Researcher: The target is a pyridoxamine 5-phosphate oxidase family protein from Haloferax.

Target sequence: MAPEYPESNRVEMTDSEIDRMLRDHGVGVLSFADEGVAYGIPISFGYDEERSKLYFVFLRPGDSSKKSDFAEETARASFTVWEAPSRFEWRSIVAEGELHHIEDDDWERVNEILEDNAWFPSLFSETSPMQDMLGWELRIDHCSGLQRRQA

Starting binder: GDEAFDREKFERMLAKMQDHYARMFDAVFGPDNPEAREEMQKIFEKAREAMEKAKTREEAFEVLYDLQEEAQELMQEILQEQFRNGDFPPPFGR

Modeller: Every structure and outcome here is a computed prediction, not a measurement.

Researcher: The first candidate combines p.His20Met, p.Met24Phe and p.Pro91Leu. In binder helix 1, His20 hydrogen-bonds to target Trp119's backbone and Met24 meets target Val27, Pro42, Ile43 and Ser44. Pro91, in the binder's tail loop, touches target Trp90.

Modeller: Predicted affinity is far lower, so the starting binder remains the working design. No reliable placement emerges, leaving the cause unclear.

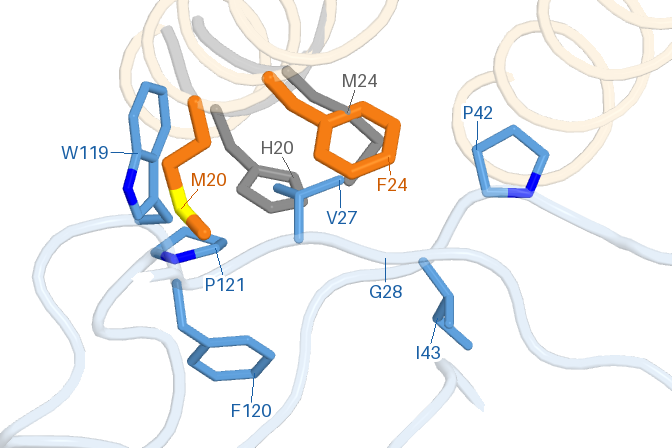
Edits p.Met24Phe and p.His20Met on the earlier pose near target Pro42 and Trp119, with old side chains gray, new ones orange and target residues blue. Dashes in these pictures mark polar contacts in a single prediction; the discussion ignores those that don't recur across predictions.

Researcher: What about p.Met75Phe with p.Gly93Ala? Binder Met75, in helix 3, rests against target Pro42; Gly93 has no steady partner.

Modeller: Both are dropped, as predicted affinity is much lower. Phe75 still meets Pro42, but binder Gln76 loses target Ile41. The ring may be too bulky here.

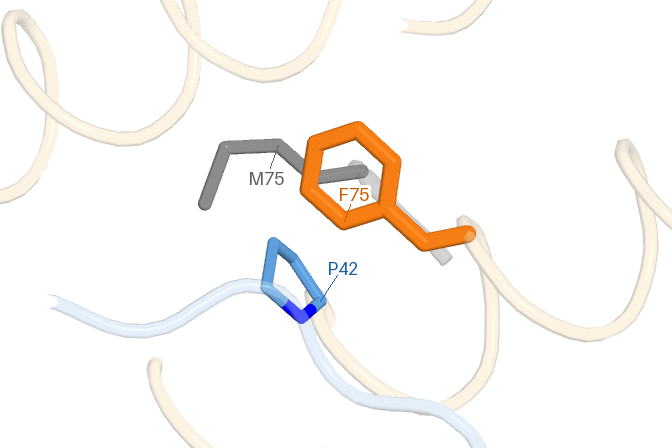
Edit p.Met75Phe beside target Pro42.

Researcher: And p.Met24Ile with p.Met75Gly, replacing both methionines that touch target Pro42?

Modeller: Predicted affinity is higher, making this the working design. Binder Ile24 keeps target Val27, Pro42 and Ile43, while Gly75 only grazes Pro42. Binder Ala27, Phe29 and Leu79 gain target Val27, Pro42 and Ile41, respectively. Less bulk may let the helices settle closer, though neither edit is isolated.

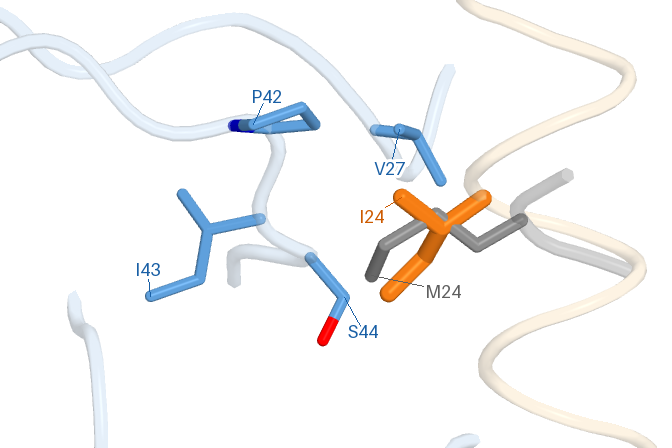
Edit p.Met24Ile among target Val27, Pro42, Ile43 and Ser44.

Researcher: Next come p.Lys9Pro, p.Phe10Asn and p.Phe92Leu. In binder helix 1, Lys9 touches target Glu126 and Phe10 lacks a partner. The tail's Phe92 meets target Thr80, Trp82, Ser92 and Val94.

Modeller: Predicted affinity is about the same, so the working design stays. Binder Pro9 hardly reaches Glu126, and Leu92 makes no lasting contact, suggesting the old contacts contribute little.

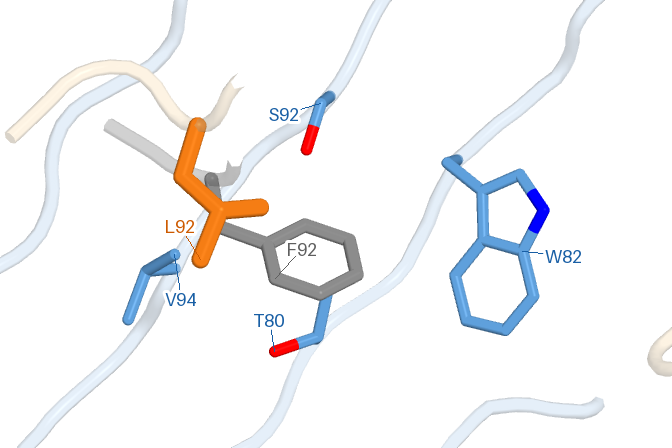
Edit p.Phe92Leu near target Thr80, Trp82, Ser92 and Val94.

Researcher: How do p.Phe10Tyr, p.Phe29Gln and p.Leu64Ala fare? Binder Phe29, in helix 1, touches target Pro42, and Leu64, in helix 3, brushes target Leu59.

Modeller: They lower predicted affinity and are discarded. Binder Tyr10 stays unengaged and Ala64 still brushes Leu59, but Gln29 loses Pro42 and Gln76 loses target Tyr39. A polar amide probably covers proline less well than an aromatic ring, although the other edits could contribute.

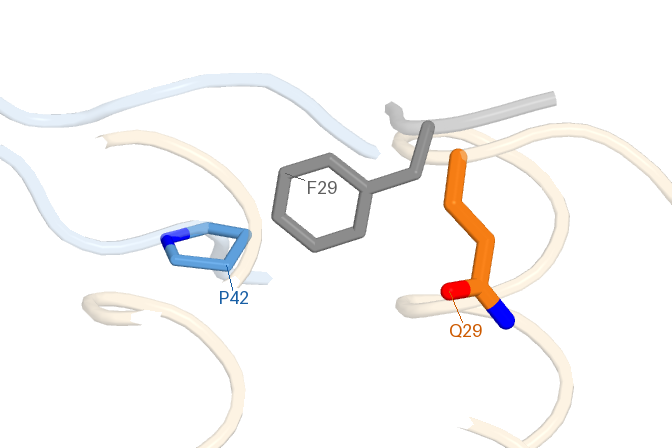
Edit p.Phe29Gln beside target Pro42.

Researcher: What of p.Phe61Tyr and p.Glu62Gly in helix 3? Binder Phe61 lies against target Leu59 and Asp132; Glu62 has no regular contact.

Modeller: Predicted affinity hardly moves, and neither is kept. Tyr61 retains both partners and hydrogen-bonds to the backbone of target Arg60 and Asp132. Those bonds may merely repay the cost of taking the hydroxyl out of water.

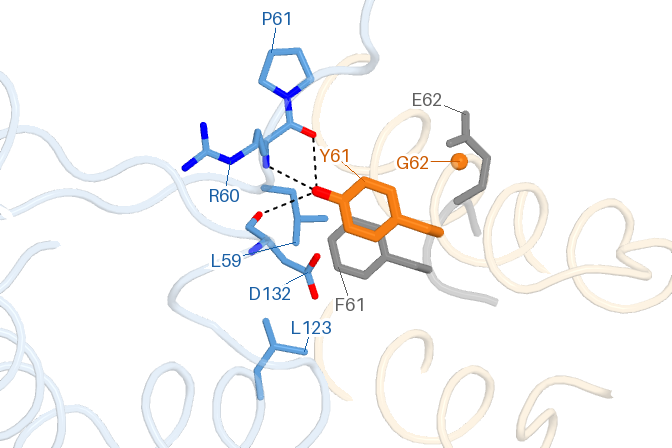
Edits p.Phe61Tyr and p.Glu62Gly near target Leu59, Arg60 and Asp132.

Researcher: Consider p.Lys16Glu, p.Val28His and p.Tyr65His. In binder helix 1, Lys16 hydrogen-bonds to target Ser122 and Val28 touches target Pro42. In helix 3, Tyr65 covers target Leu59, Arg60 and Pro61.

Modeller: This candidate has far lower predicted affinity and is set aside. The binder shifts: its Glu16 skims target Trp119, His28 meets target Val27, and His65 keeps only Pro61. Binder Ala27, Phe29 and Gln68 also lose contacts. Reversed charge or poorer nonpolar packing could be responsible.

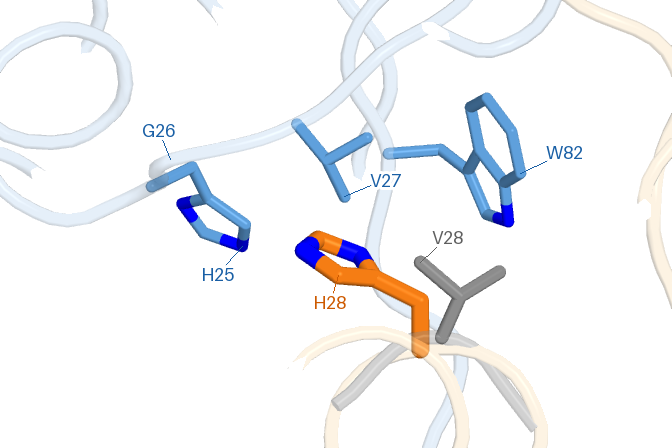
Edit p.Val28His near target Val27 and Trp82, with the old binder overlaid on the new pose.

Researcher: And p.Met17His, p.His20Leu and p.Phe92Trp? Binder Met17, in helix 1, touches target Leu59, His20 now grazes target Ser44 and Trp119, and Phe92 occupies the patch around target Trp82.

Modeller: With predicted affinity similar, the working design stands. In a shifted pose, binder His17 meets target Leu59 and Leu123, Leu20 meets target Phe120, and Trp92 finds no steady partner. Gains and losses may cancel.

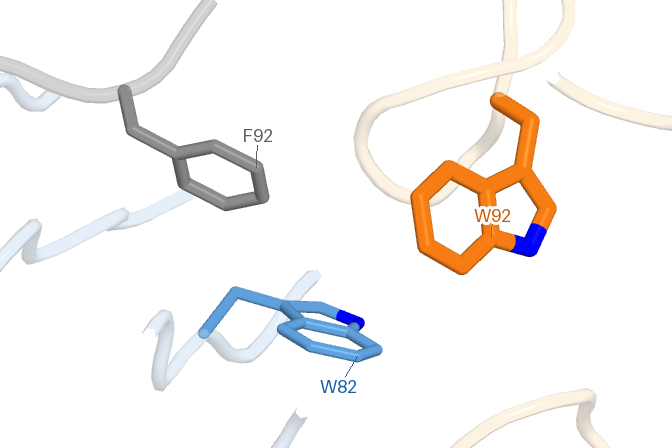
Edit p.Phe92Trp near target Trp82, with the old binder overlaid on the new pose.

Researcher: What happens with p.His20Phe, p.Gln76Glu and p.Pro89Gly? Besides His20's light contacts, binder Gln76 in helix 3 touches target Tyr39, and the tail's Pro89 touches target Trp82.

Modeller: Predicted affinity is much lower, so none carries forward. Binder Phe20 lies against target Ser44, Trp119 and Phe120, but Glu76 only skims target Tyr39, Gly40 and Pro42, and Gly89 disengages. The added charge, looser tail or larger ring might each be costly.

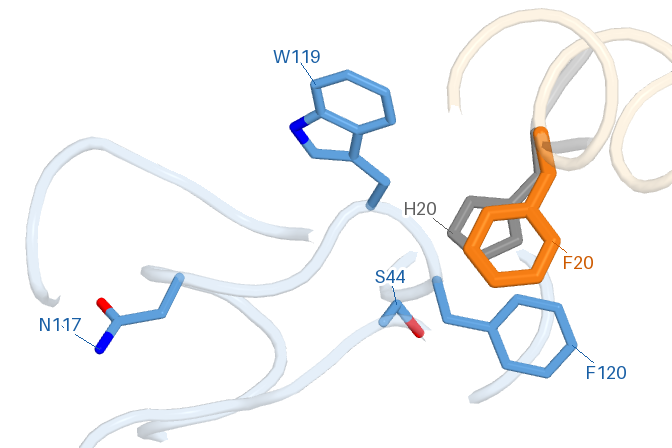
Edit p.His20Phe among target Ser44, Trp119 and Phe120.

Researcher: Next are p.Phe61Trp and p.Phe88Leu. Binder Phe61 meets target Leu59 and Asp132, while the tail's Phe88 just reaches target Trp82.

Modeller: The pair gives higher predicted affinity and joins the working design. Trp61 adds target Thr127, Leu88 brushes target Tyr5 and Trp82, and binder Pro89 and Pro90 gain Tyr5. The smaller leucine may help the tail settle, but the edits' contributions are not separated here.

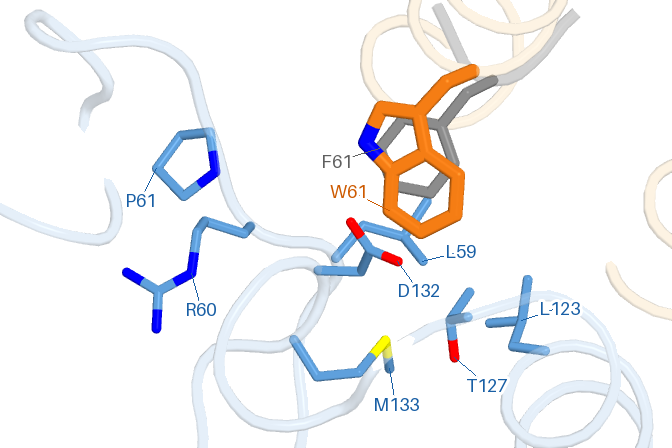
Edit p.Phe61Trp near target Leu59, Thr127 and Asp132.

Researcher: How about p.Leu79Met and p.Phe92Met? Binder Leu79, in helix 3, contacts target Val29, Ile41 and Pro42; binder Phe92 now contacts target Val29, Thr80 and Trp82.

Modeller: Predicted affinity is lower, and both are dropped. Met79 trades Ile41 for target Gly40, and Met92 keeps only Trp82. Binder Pro89 and Pro90 lose target Tyr5, and Lys16 loses its bond to target Ser122. Branched leucine may fit this nonpolar patch better, though either edit could matter.

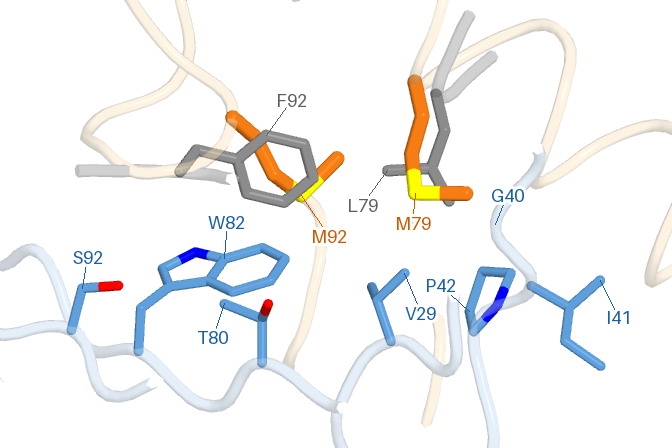
Edits p.Leu79Met and p.Phe92Met near target Val29, Ile41, Pro42 and Trp82.

Researcher: What about p.Gln72Asn, p.Phe92Ala and p.Arg94His? Binder Gln72, in helix 3, touches target Phe58 and hydrogen-bonds to target Lys67. In the tail, Phe92 still sits by target Trp82 and Arg94 lacks a partner.

Modeller: Higher predicted affinity makes this the working design. Binder Asn72 meets target Ile41, Ala92 lies against target Ile93, Val94, Ser144 and Gly145, and His94 stays free. The backbones of binder Gly86 and Asp87 hydrogen-bond to target Arg87 and Tyr5, respectively, and binder His20 bonds to target Trp119's backbone. Binder Lys9 and Tyr65 lose some packing. Alanine may let the tail tuck against the target's strands, but cannot take sole credit.

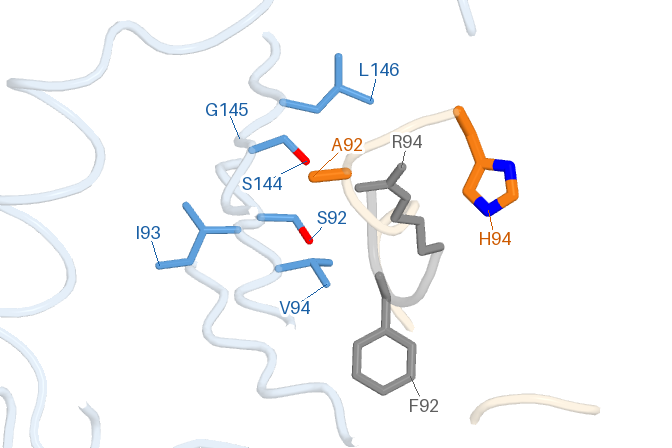
Edits p.Phe92Ala and p.Arg94His near target Ile93, Val94, Ser144 and Gly145, with the old binder overlaid on the new pose.

Researcher: And p.Val28Gln with p.Leu88Phe? Binder Val28 touches target Val27, Pro42 and Trp82, and binder Leu88 also rests on Trp82.

Modeller: Predicted affinity comes out lower, so neither stays. Gln28 meets target Val29 and Pro42, while Phe88 disengages. Binder Leu79 loses Pro42, and the tail loses its hydrogen bond and salt bridge to target Arg87. This region seems to prefer modest aliphatic side chains.

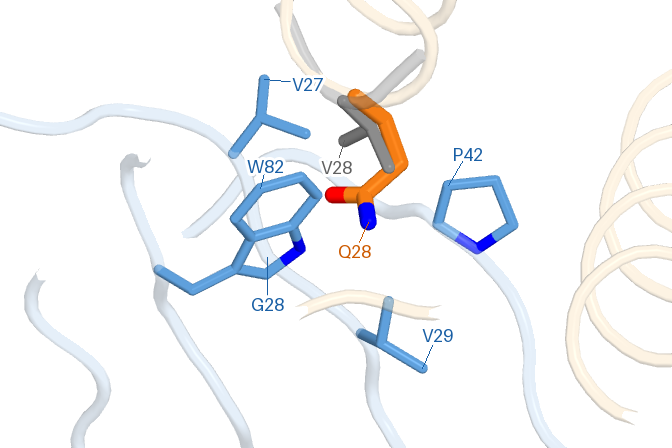
Edit p.Val28Gln among target Val27, Val29, Pro42 and Trp82.

Researcher: Take p.Trp61Phe with p.Gln76Ala. Binder Trp61 touches target Leu59 and Asp132 and hydrogen-bonds to target Arg60's backbone; Gln76 touches target Tyr39.

Modeller: Predicted affinity is essentially unchanged, and the working design holds. Both new residues keep the packing, though the Arg60 bond goes, as does binder Lys16's salt bridge to target Glu126. Tryptophan therefore looks dispensable, hinting that binder Leu88 matters more in their shared gain.

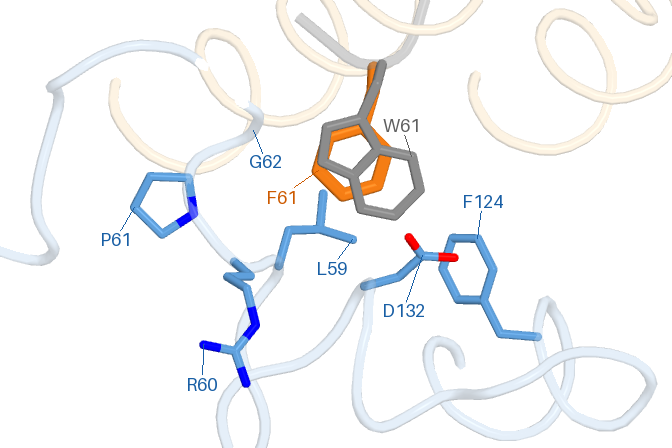
Edit p.Trp61Phe near target Leu59, Arg60 and Asp132.

Researcher: What if p.Gln76Ala comes with p.Gly1His and p.Gln82Met? Binder Gln76 meets target Tyr39, whereas terminal Gly1 and helix 3's Gln82 have no steady partners.

Modeller: Again predicted affinity is similar, and nothing is adopted. Ala76 keeps Tyr39, the other two remain unengaged, and binder Arg23 loses its packing against target Trp119. The amide at position 76 appears unnecessary.

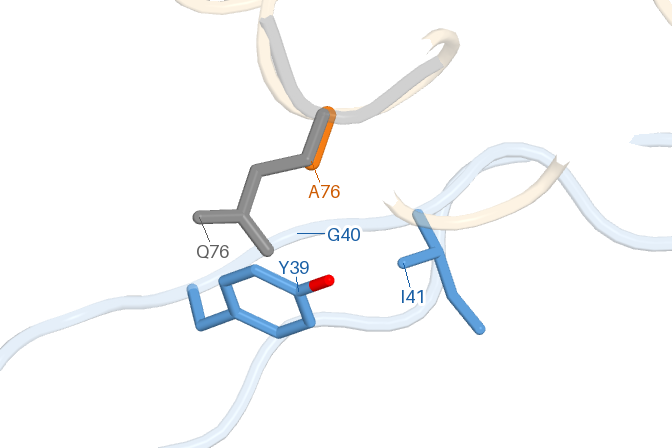
Edit p.Gln76Ala beside target Tyr39, Gly40 and Ile41.

Researcher: And p.Gly1His with p.Pro91Gly? Binder Gly1 is free, and Pro91 lightly contacts target Ser92 and Leu146.

Modeller: Predicted affinity stays about level, so neither is kept. His1 remains free, and Gly91 skims target Thr80, Ser92 and Val94. Binder Lys9 and Ala92 gain target Glu126 and Trp82, respectively, perhaps offsetting the tail's lost backbone bonds to target Arg87 and Tyr5.

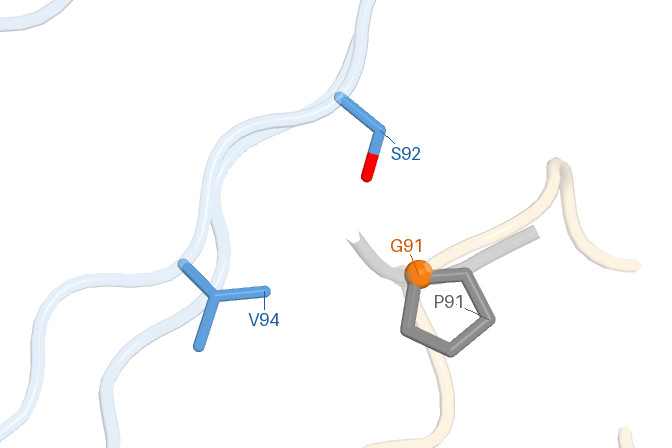
Edit p.Pro91Gly near target Ser92 and Val94.

Researcher: Which design is best overall?

Modeller: The one carrying p.Met24Ile, p.Phe61Trp, p.Gln72Asn, p.Met75Gly, p.Phe88Leu, p.Phe92Ala and p.Arg94His. Its predicted affinity is far higher than the starting binder's, and its interface is confidently modelled.

Final sequence: GDEAFDREKFERMLAKMQDHYARIFDAVFGPDNPEAREEMQKIFEKAREAMEKAKTREEAWEVLYDLQEEANELGQEILQEQFRNGDLPPPAGH

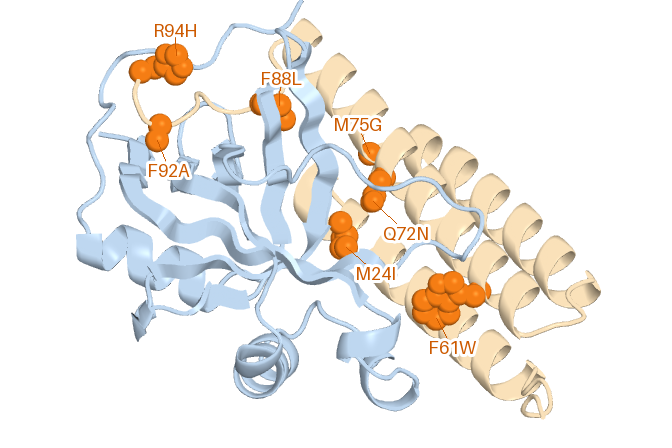
The final complex, with the target pale blue, the binder pale orange and side chains that differ from the start as orange spheres.

Researcher: What does this target want from a binder?

Modeller: The predictions favor nonpolar cover around target Val27, Ile41 and Pro42, supplied by binder Ile24, Val28, Phe29 and Leu79, with minimal bulk at position 75. Near target Leu59 and Pro61, they favor keeping binder Tyr65 and an aromatic at 61, where Phe, Tyr and Trp all seem acceptable. Binder Arg12, Lys16 and Arg57 offer positive charge to target Glu126 and Asp132.

In the favored tail, binder Asp87 pairs with target Arg87, while Leu88, Pro89 and Pro90 cover the target's aromatic Tyr5, Trp82 and Trp90, and a small Ala92 fits against its strands.

The predictions disfavor candidates with a ring at binder position 75, polar residues at 28 or 29, or glutamate at 16 or 76. Since the edits come in groups, each single-position preference remains an inference.